Interviewer: The target is a glutaredoxin domain-containing protein from land plants: MEDSLGEEQRMAQAMQEIEKLVQENAVVVFSQSRCCMCHVVKRLFCNLGVGPTVHELDERKEGVDMEKALLRLNNTVVLPTVFVGGKLVGGVDAVMAAHVSGNLVPRLKEAGALWL

The starting nanobody, numbered sequentially along its chain, is: ELQLVESGGGLVQAGGSLTVSCAASGFTFRITQQGWSRQAPGKERELVAMIDRDGQIFYADTVEGRFTISRDNAKNTLYLQMNSLKPEDTAMYYCVAQVRNSSGRRSKGYNYWGQGTQVTVSG

Predicted starting complex, target first:
């Protein structure tokens, strides 16, 4: 009982922290410091004239709970996980698919992210 | 309002070095990201380097290893040290900053641009 109540409270706090963080910048990336795929995402955004804000979950006290919260939001969480304008895009494959289909740049413009 | 003023541009020989500066005034405490963009004649603007509030730095592939971005928060001044300059680095260099509303509203940035400083690399 106590572990179940404590777990739900930690999950709610993690959801609230994620929502706060994704609203602070136009492009927000949740990752881990050892993840090389984060570099791919950063390069894409920089080439588009955007600097993403990266939060390394392994460097945060709440990082494990936040990762679990991201899983609930998306059913399958692949790090890095990318948000644009406070809305989930997904992992590297989802970001690349949005770019190739021509859907990424309009979302970046709507979020006010582009410097070009 | 936030104002950005670049300086330090000029003519330099290939292989030389130059530092450009960007002085910021106004709502500097609201800056979340800042950096340098450049535009050569007849070409699209491109991001050169950026630094965020936490000090995370990113460079375009074309300048990595040759350019260094730095920031003096006490002076509200952003720098770009450019070494091993090439003729293809010739461009107008713009200081760019993004300001975001932290009041819990929709996540939207407002982009501010300086007027630019010309860097010309001959030889």

Designer: Every structure and change in binding here is a computed prediction rather than a measurement.

Interviewer: What does Q34M do in the binder's CDR1?

Designer: Predicted binding is much weaker. Q34 only grazes the target's W115, and the mutant has no reliable pose, so contacts don't explain the loss.

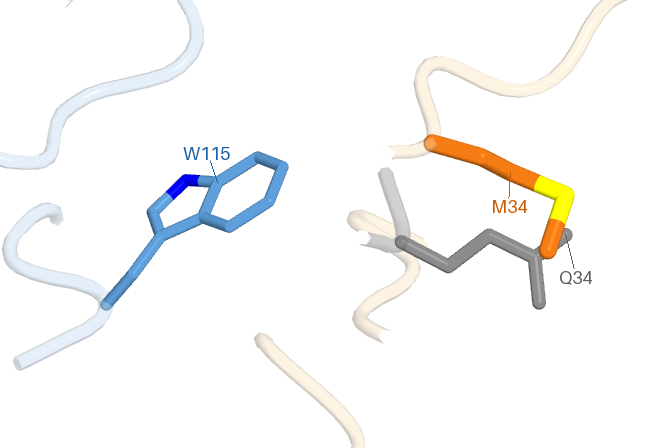
Q34M beside target W115, with the old side chain gray, the new one orange and target residues blue. The close-ups each come from a single predicted structure, whose polar contacts are dashed; some don't hold up in repeat predictions, and the text doesn't count them.

Interviewer: And R100K, in CDR3?

Designer: It is predicted to diminish binding. Arginine rests against the target's E24, N25 and A26, whereas lysine just brushes E24. Both are positive, so arginine's reach and flat tip probably matter.

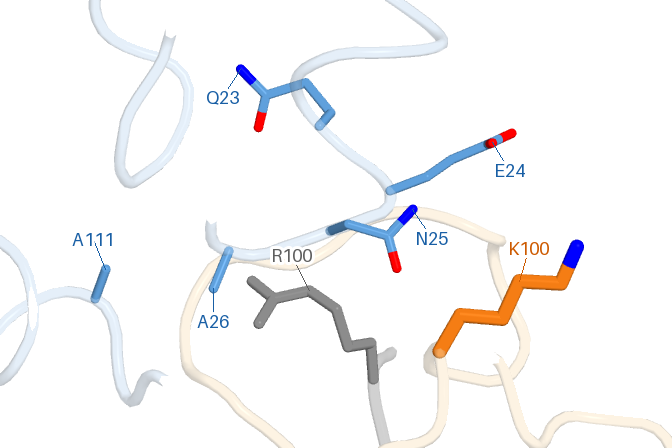
R100K with target Q23 to A26 and A111.

Interviewer: What about F58R, in CDR2?

Designer: It is expected to reduce affinity sharply. F58 lies against K42 and C46 on a target helix, and the mutant cannot be placed confidently. A positive charge may sit poorly beside that lysine.

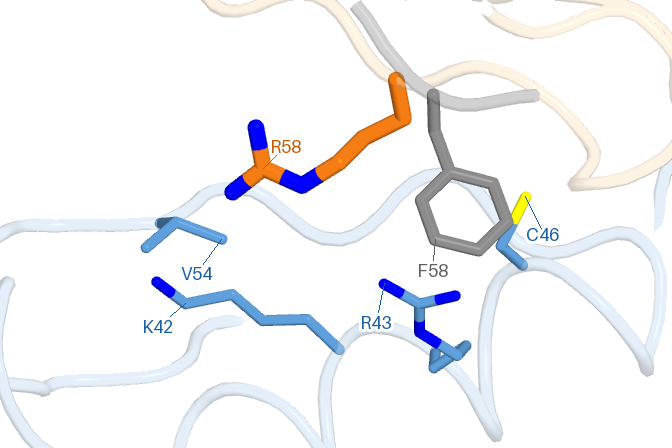
F58R with target K42, R43, C46 and V54.

Interviewer: How does R105W/S107Y fare in CDR3?

Designer: Predicted binding is weaker. R105 skims target Q23, while S107 hydrogen-bonds to Q23's backbone and touches target G85. The mutant's pose is uncertain, and neither large aromatic can be blamed alone.

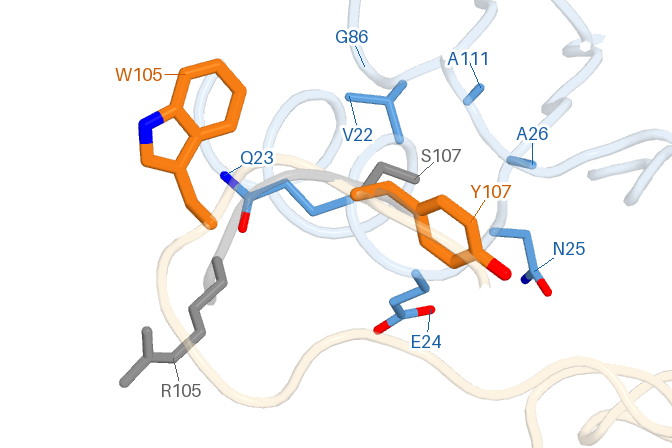
R105W/S107Y with target V22 to A26, G86 and A111.

Interviewer: What happens with F58V?

Designer: This is predicted to diminish binding. Valine meets target P52 instead of K42 and C46, and binder R106 ends up near the similarly charged target K87. Valine may be too short to replace the ring.

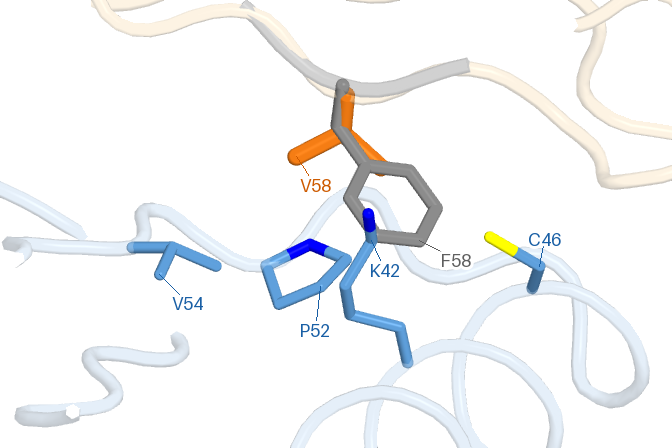
F58V with target K42, C46, P52 and V54, the old binder overlaid on the new pose.

Interviewer: And Q33I, in CDR1?

Designer: Predicted binding is far weaker. Q33 hydrogen-bonds to the backbone of target G51 and leans on target W115. Isoleucine's side chain cannot form that bond, which may be why no dependable pose emerges.

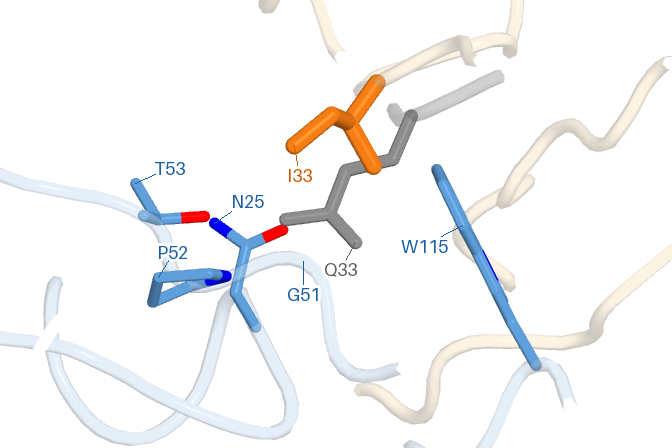
Q33I with target N25, G51 to T53 and W115.

Interviewer: What about T32S/G109F, spanning CDR1 and CDR3?

Designer: The pair is predicted to boost binding and becomes the best design so far. Position 32 grazes target E24 and N25 either way. G109 offers a backbone hydrogen bond to target A111, while F109 covers target E24, N25, A26 and G112, partly taking over from binder R100. The ring is the likelier contributor, though this mutant doesn't separate the edits.

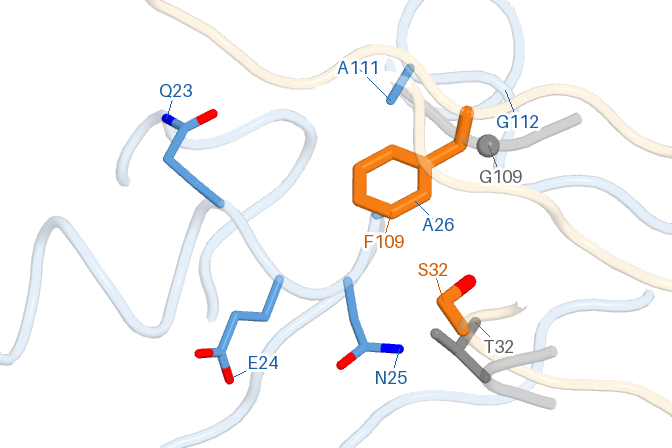
T32S/G109F with target Q23 to A26, A111 and G112.

Interviewer: On that background, what does Q56I do in CDR2?

Designer: It is expected to enhance affinity, and is carried forward. Here Q56 only skims target P52, T53 and V54, whereas isoleucine settles against T53. Its branched hydrocarbon plausibly suits the methyl-bearing threonine on that strand.

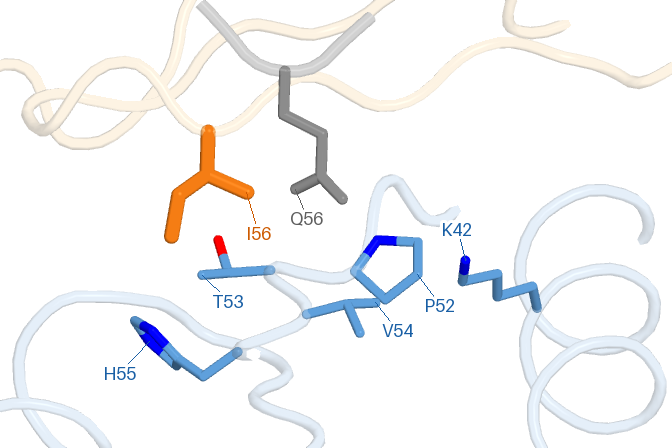
Q56I with target K42 and P52 to H55.

Interviewer: And R30K/N111G, in CDR1 and CDR3?

Designer: Predicted binding is much weaker. R30 brushes target E24, and N111 hydrogen-bonds to the backbone of target L114; neither replacement holds a contact. Losing that bond may matter most, but the edits aren't separated.

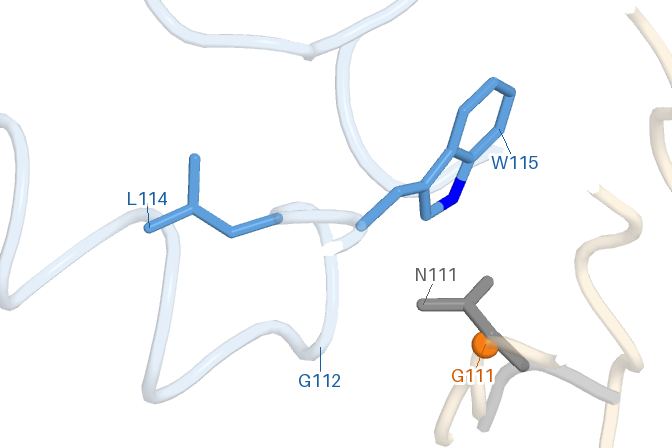
N111G with target G112, L114 and W115.

Interviewer: How does D54P fare in CDR2?

Designer: It is predicted to diminish binding greatly. D54 sits near target E24, a like charge, while proline makes no lasting contact. The neighboring hydrogen bond from binder D52 to target T53 disappears, so loop distortion may outweigh any relief from repulsion.

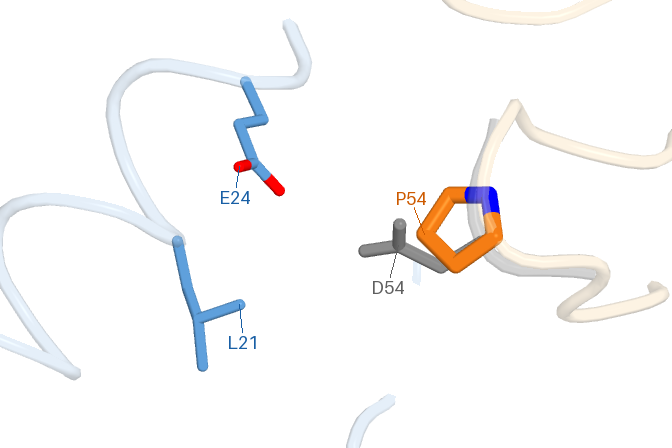
D54P with target L21 and E24.

Interviewer: What does F109D do?

Designer: It is expected to reduce affinity steeply. F109 covers target E24 to A26 and G112, while the mutant has no trustworthy pose. Aspartate lacks the ring's surface and may repel E24.

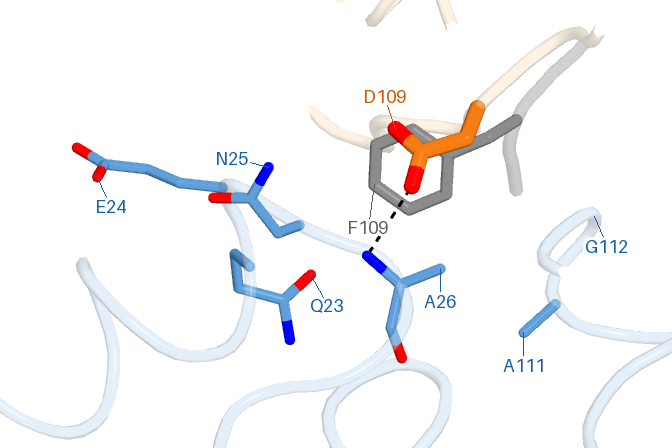
F109D with target Q23 to A26, A111 and G112.

Interviewer: And M50L, in CDR2?

Designer: Predicted binding is far weaker. Methionine touches both G51 and W115 on the target, but leucine keeps only W115, and binder D52 switches its hydrogen bond from target T53 to N25. A flexible, unbranched chain seems to fit better.

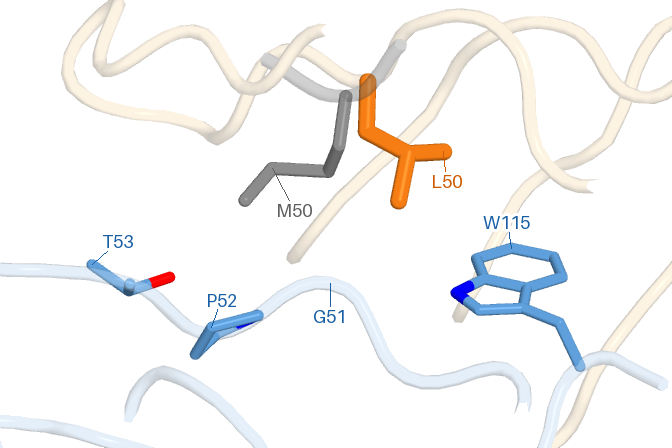
M50L with target G51 to T53 and W115.

Interviewer: What about S107G, in CDR3?

Designer: Predicted binding is stronger, making this the best design so far. Serine's hydrogen bond to the target's Q23 backbone goes, and glycine only brushes target Q23, G85 and A111. However, the binder's framework gains contacts: S37 bonds to target W115's backbone, R45 meets target L116, and L47 meets target C46. Glycine's flexibility may let the binder seat better.

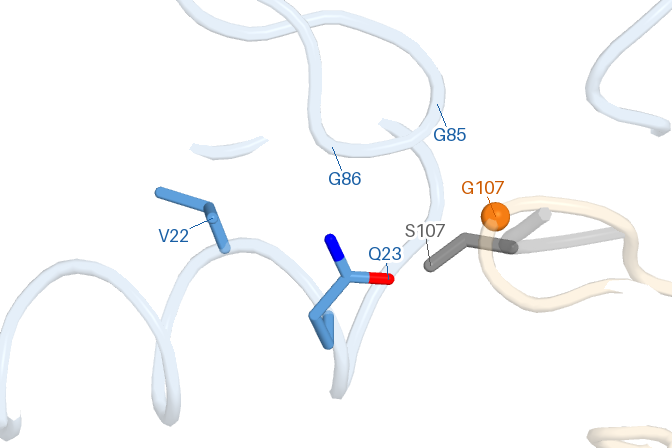
S107G with target V22, Q23, G85 and G86.

Interviewer: From there, what does S32Y/R106T do in CDR1 and CDR3?

Designer: Predicted binding is essentially unchanged, so neither edit is kept. Tyrosine rests on target E24, which serine only grazes, and position 106 skims target Q23 either way. Added contact need not bring a gain.

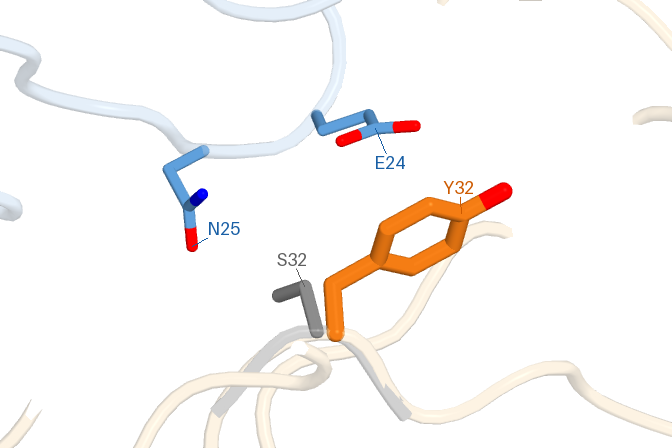
S32Y with target E24 and N25.

Interviewer: And F109N?

Designer: It is predicted to diminish binding substantially. The backbone hydrogen bond to target A111 survives, but the packing against target E24, N25 and A26 is lost, suggesting that the ring itself matters.

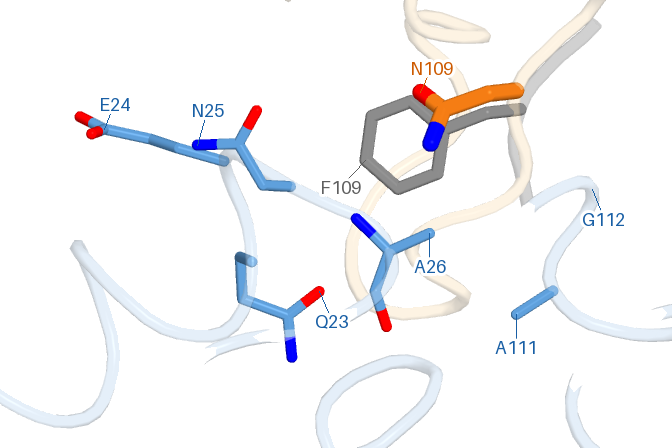
F109N with target Q23 to A26, A111 and G112.

Interviewer: How about I56S?

Designer: That is expected to reduce affinity. Isoleucine sits against target T53, while the small, polar serine finds no stable partner, consistent with a preference for nonpolar bulk here.

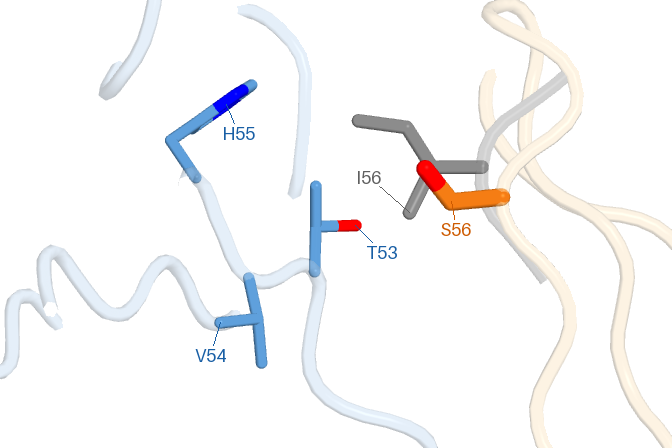
I56S with target T53, V54 and H55.

Interviewer: What happens with F58N/F109G?

Designer: Predicted binding is much weaker. F58 covers target K42, C46, G51 and P52, while asparagine merely brushes the first two. Glycine at 109 retains only the backbone bond to target A111. Both rings go together, so their shares of the loss are unknown.

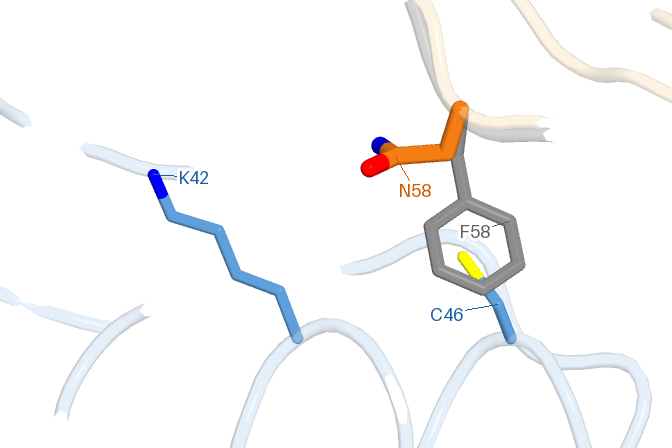
F58N with target K42 and C46, the old binder overlaid on the new pose.

Interviewer: And F109Y?

Designer: It is expected to reduce affinity greatly. Tyrosine still covers target E24 to A26 and adds hydrogen bonds to the target backbone at Q23 and N25, so local contacts don't explain the loss. Elsewhere, binder S37 and N111 lose bonds to the backbone of target W115 and G112, and binder L47 leaves target C46. Accommodating the hydroxyl may shift the binder.

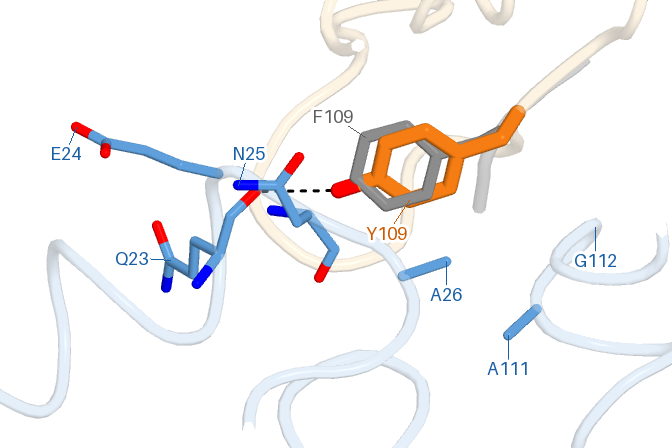
F109Y with target Q23 to A26, A111 and G112.

Interviewer: What does Q33H do?

Designer: Predicted binding is far weaker. Glutamine now hydrogen-bonds to target N25 as well as G51's backbone, and touches target W115. Histidine instead leans on N25 and bonds to target T53, which loses its contacts with binder D52 and I56. The rigid ring apparently cannot reproduce glutamine's geometry.

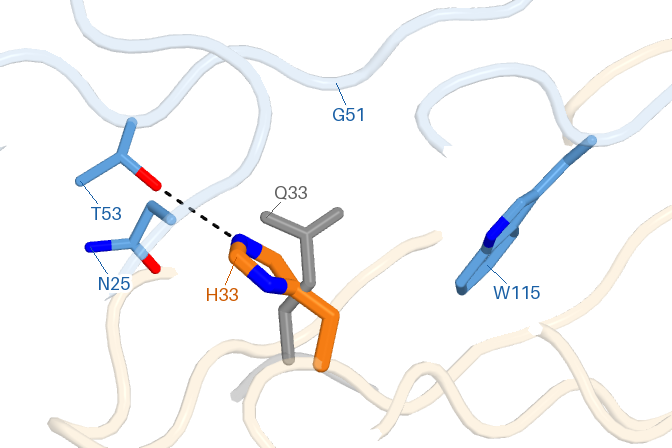
Q33H with target N25, G51, T53 and W115.

Interviewer: Which design is best overall?

Designer: The one carrying T32S/Q56I/S107G/G109F. Its predicted binding is much stronger than the starting design's, and its interface is modelled with confidence. Its sequence is: ELQLVESGGGLVQAGGSLTVSCAASGFTFRISQQGWSRQAPGKERELVAMIDRDGIIFYADTVEGRFTISRDNAKNTLYLQMNSLKPEDTAMYYCVAQVRNSSGRRGKFYNYWGQGTQVTVSG

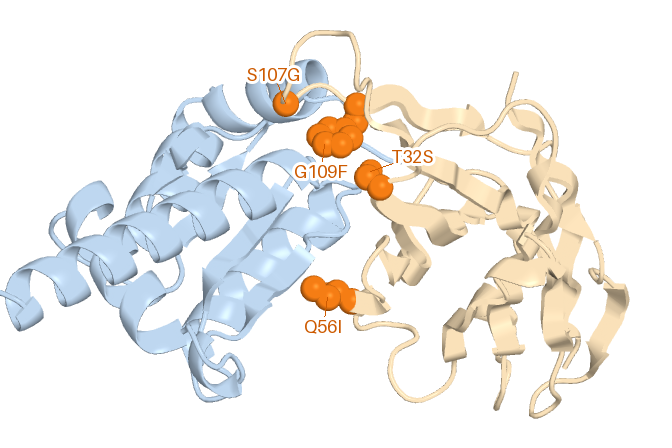
The final complex, with the target pale blue, the binder pale orange and side chains differing from the start as orange spheres.

Interviewer: What does this target want from a binder?

Designer: The predictions favor a largely nonpolar cradle for the target's terminal W115 and L116, formed by binder R45, L47, M50, V96 and W113, with hydrogen bonds from S37 and N111. Most of those positions are supported by modelled contacts alone.

Around that cradle, they favor phenylalanine at binder position 109 against target E24 to A26, another at 58 against target K42 and C46, and isoleucine at 56 against target T53. Glutamine at 33 supplies hydrogen bonds, and glycine is preferred over serine at 107.

They argue against shrinking or charging either phenylalanine, putting proline at 54, or replacing Q33 with isoleucine or histidine. Even conservative edits need caution, since M50L and F109Y are both predicted to diminish binding sharply.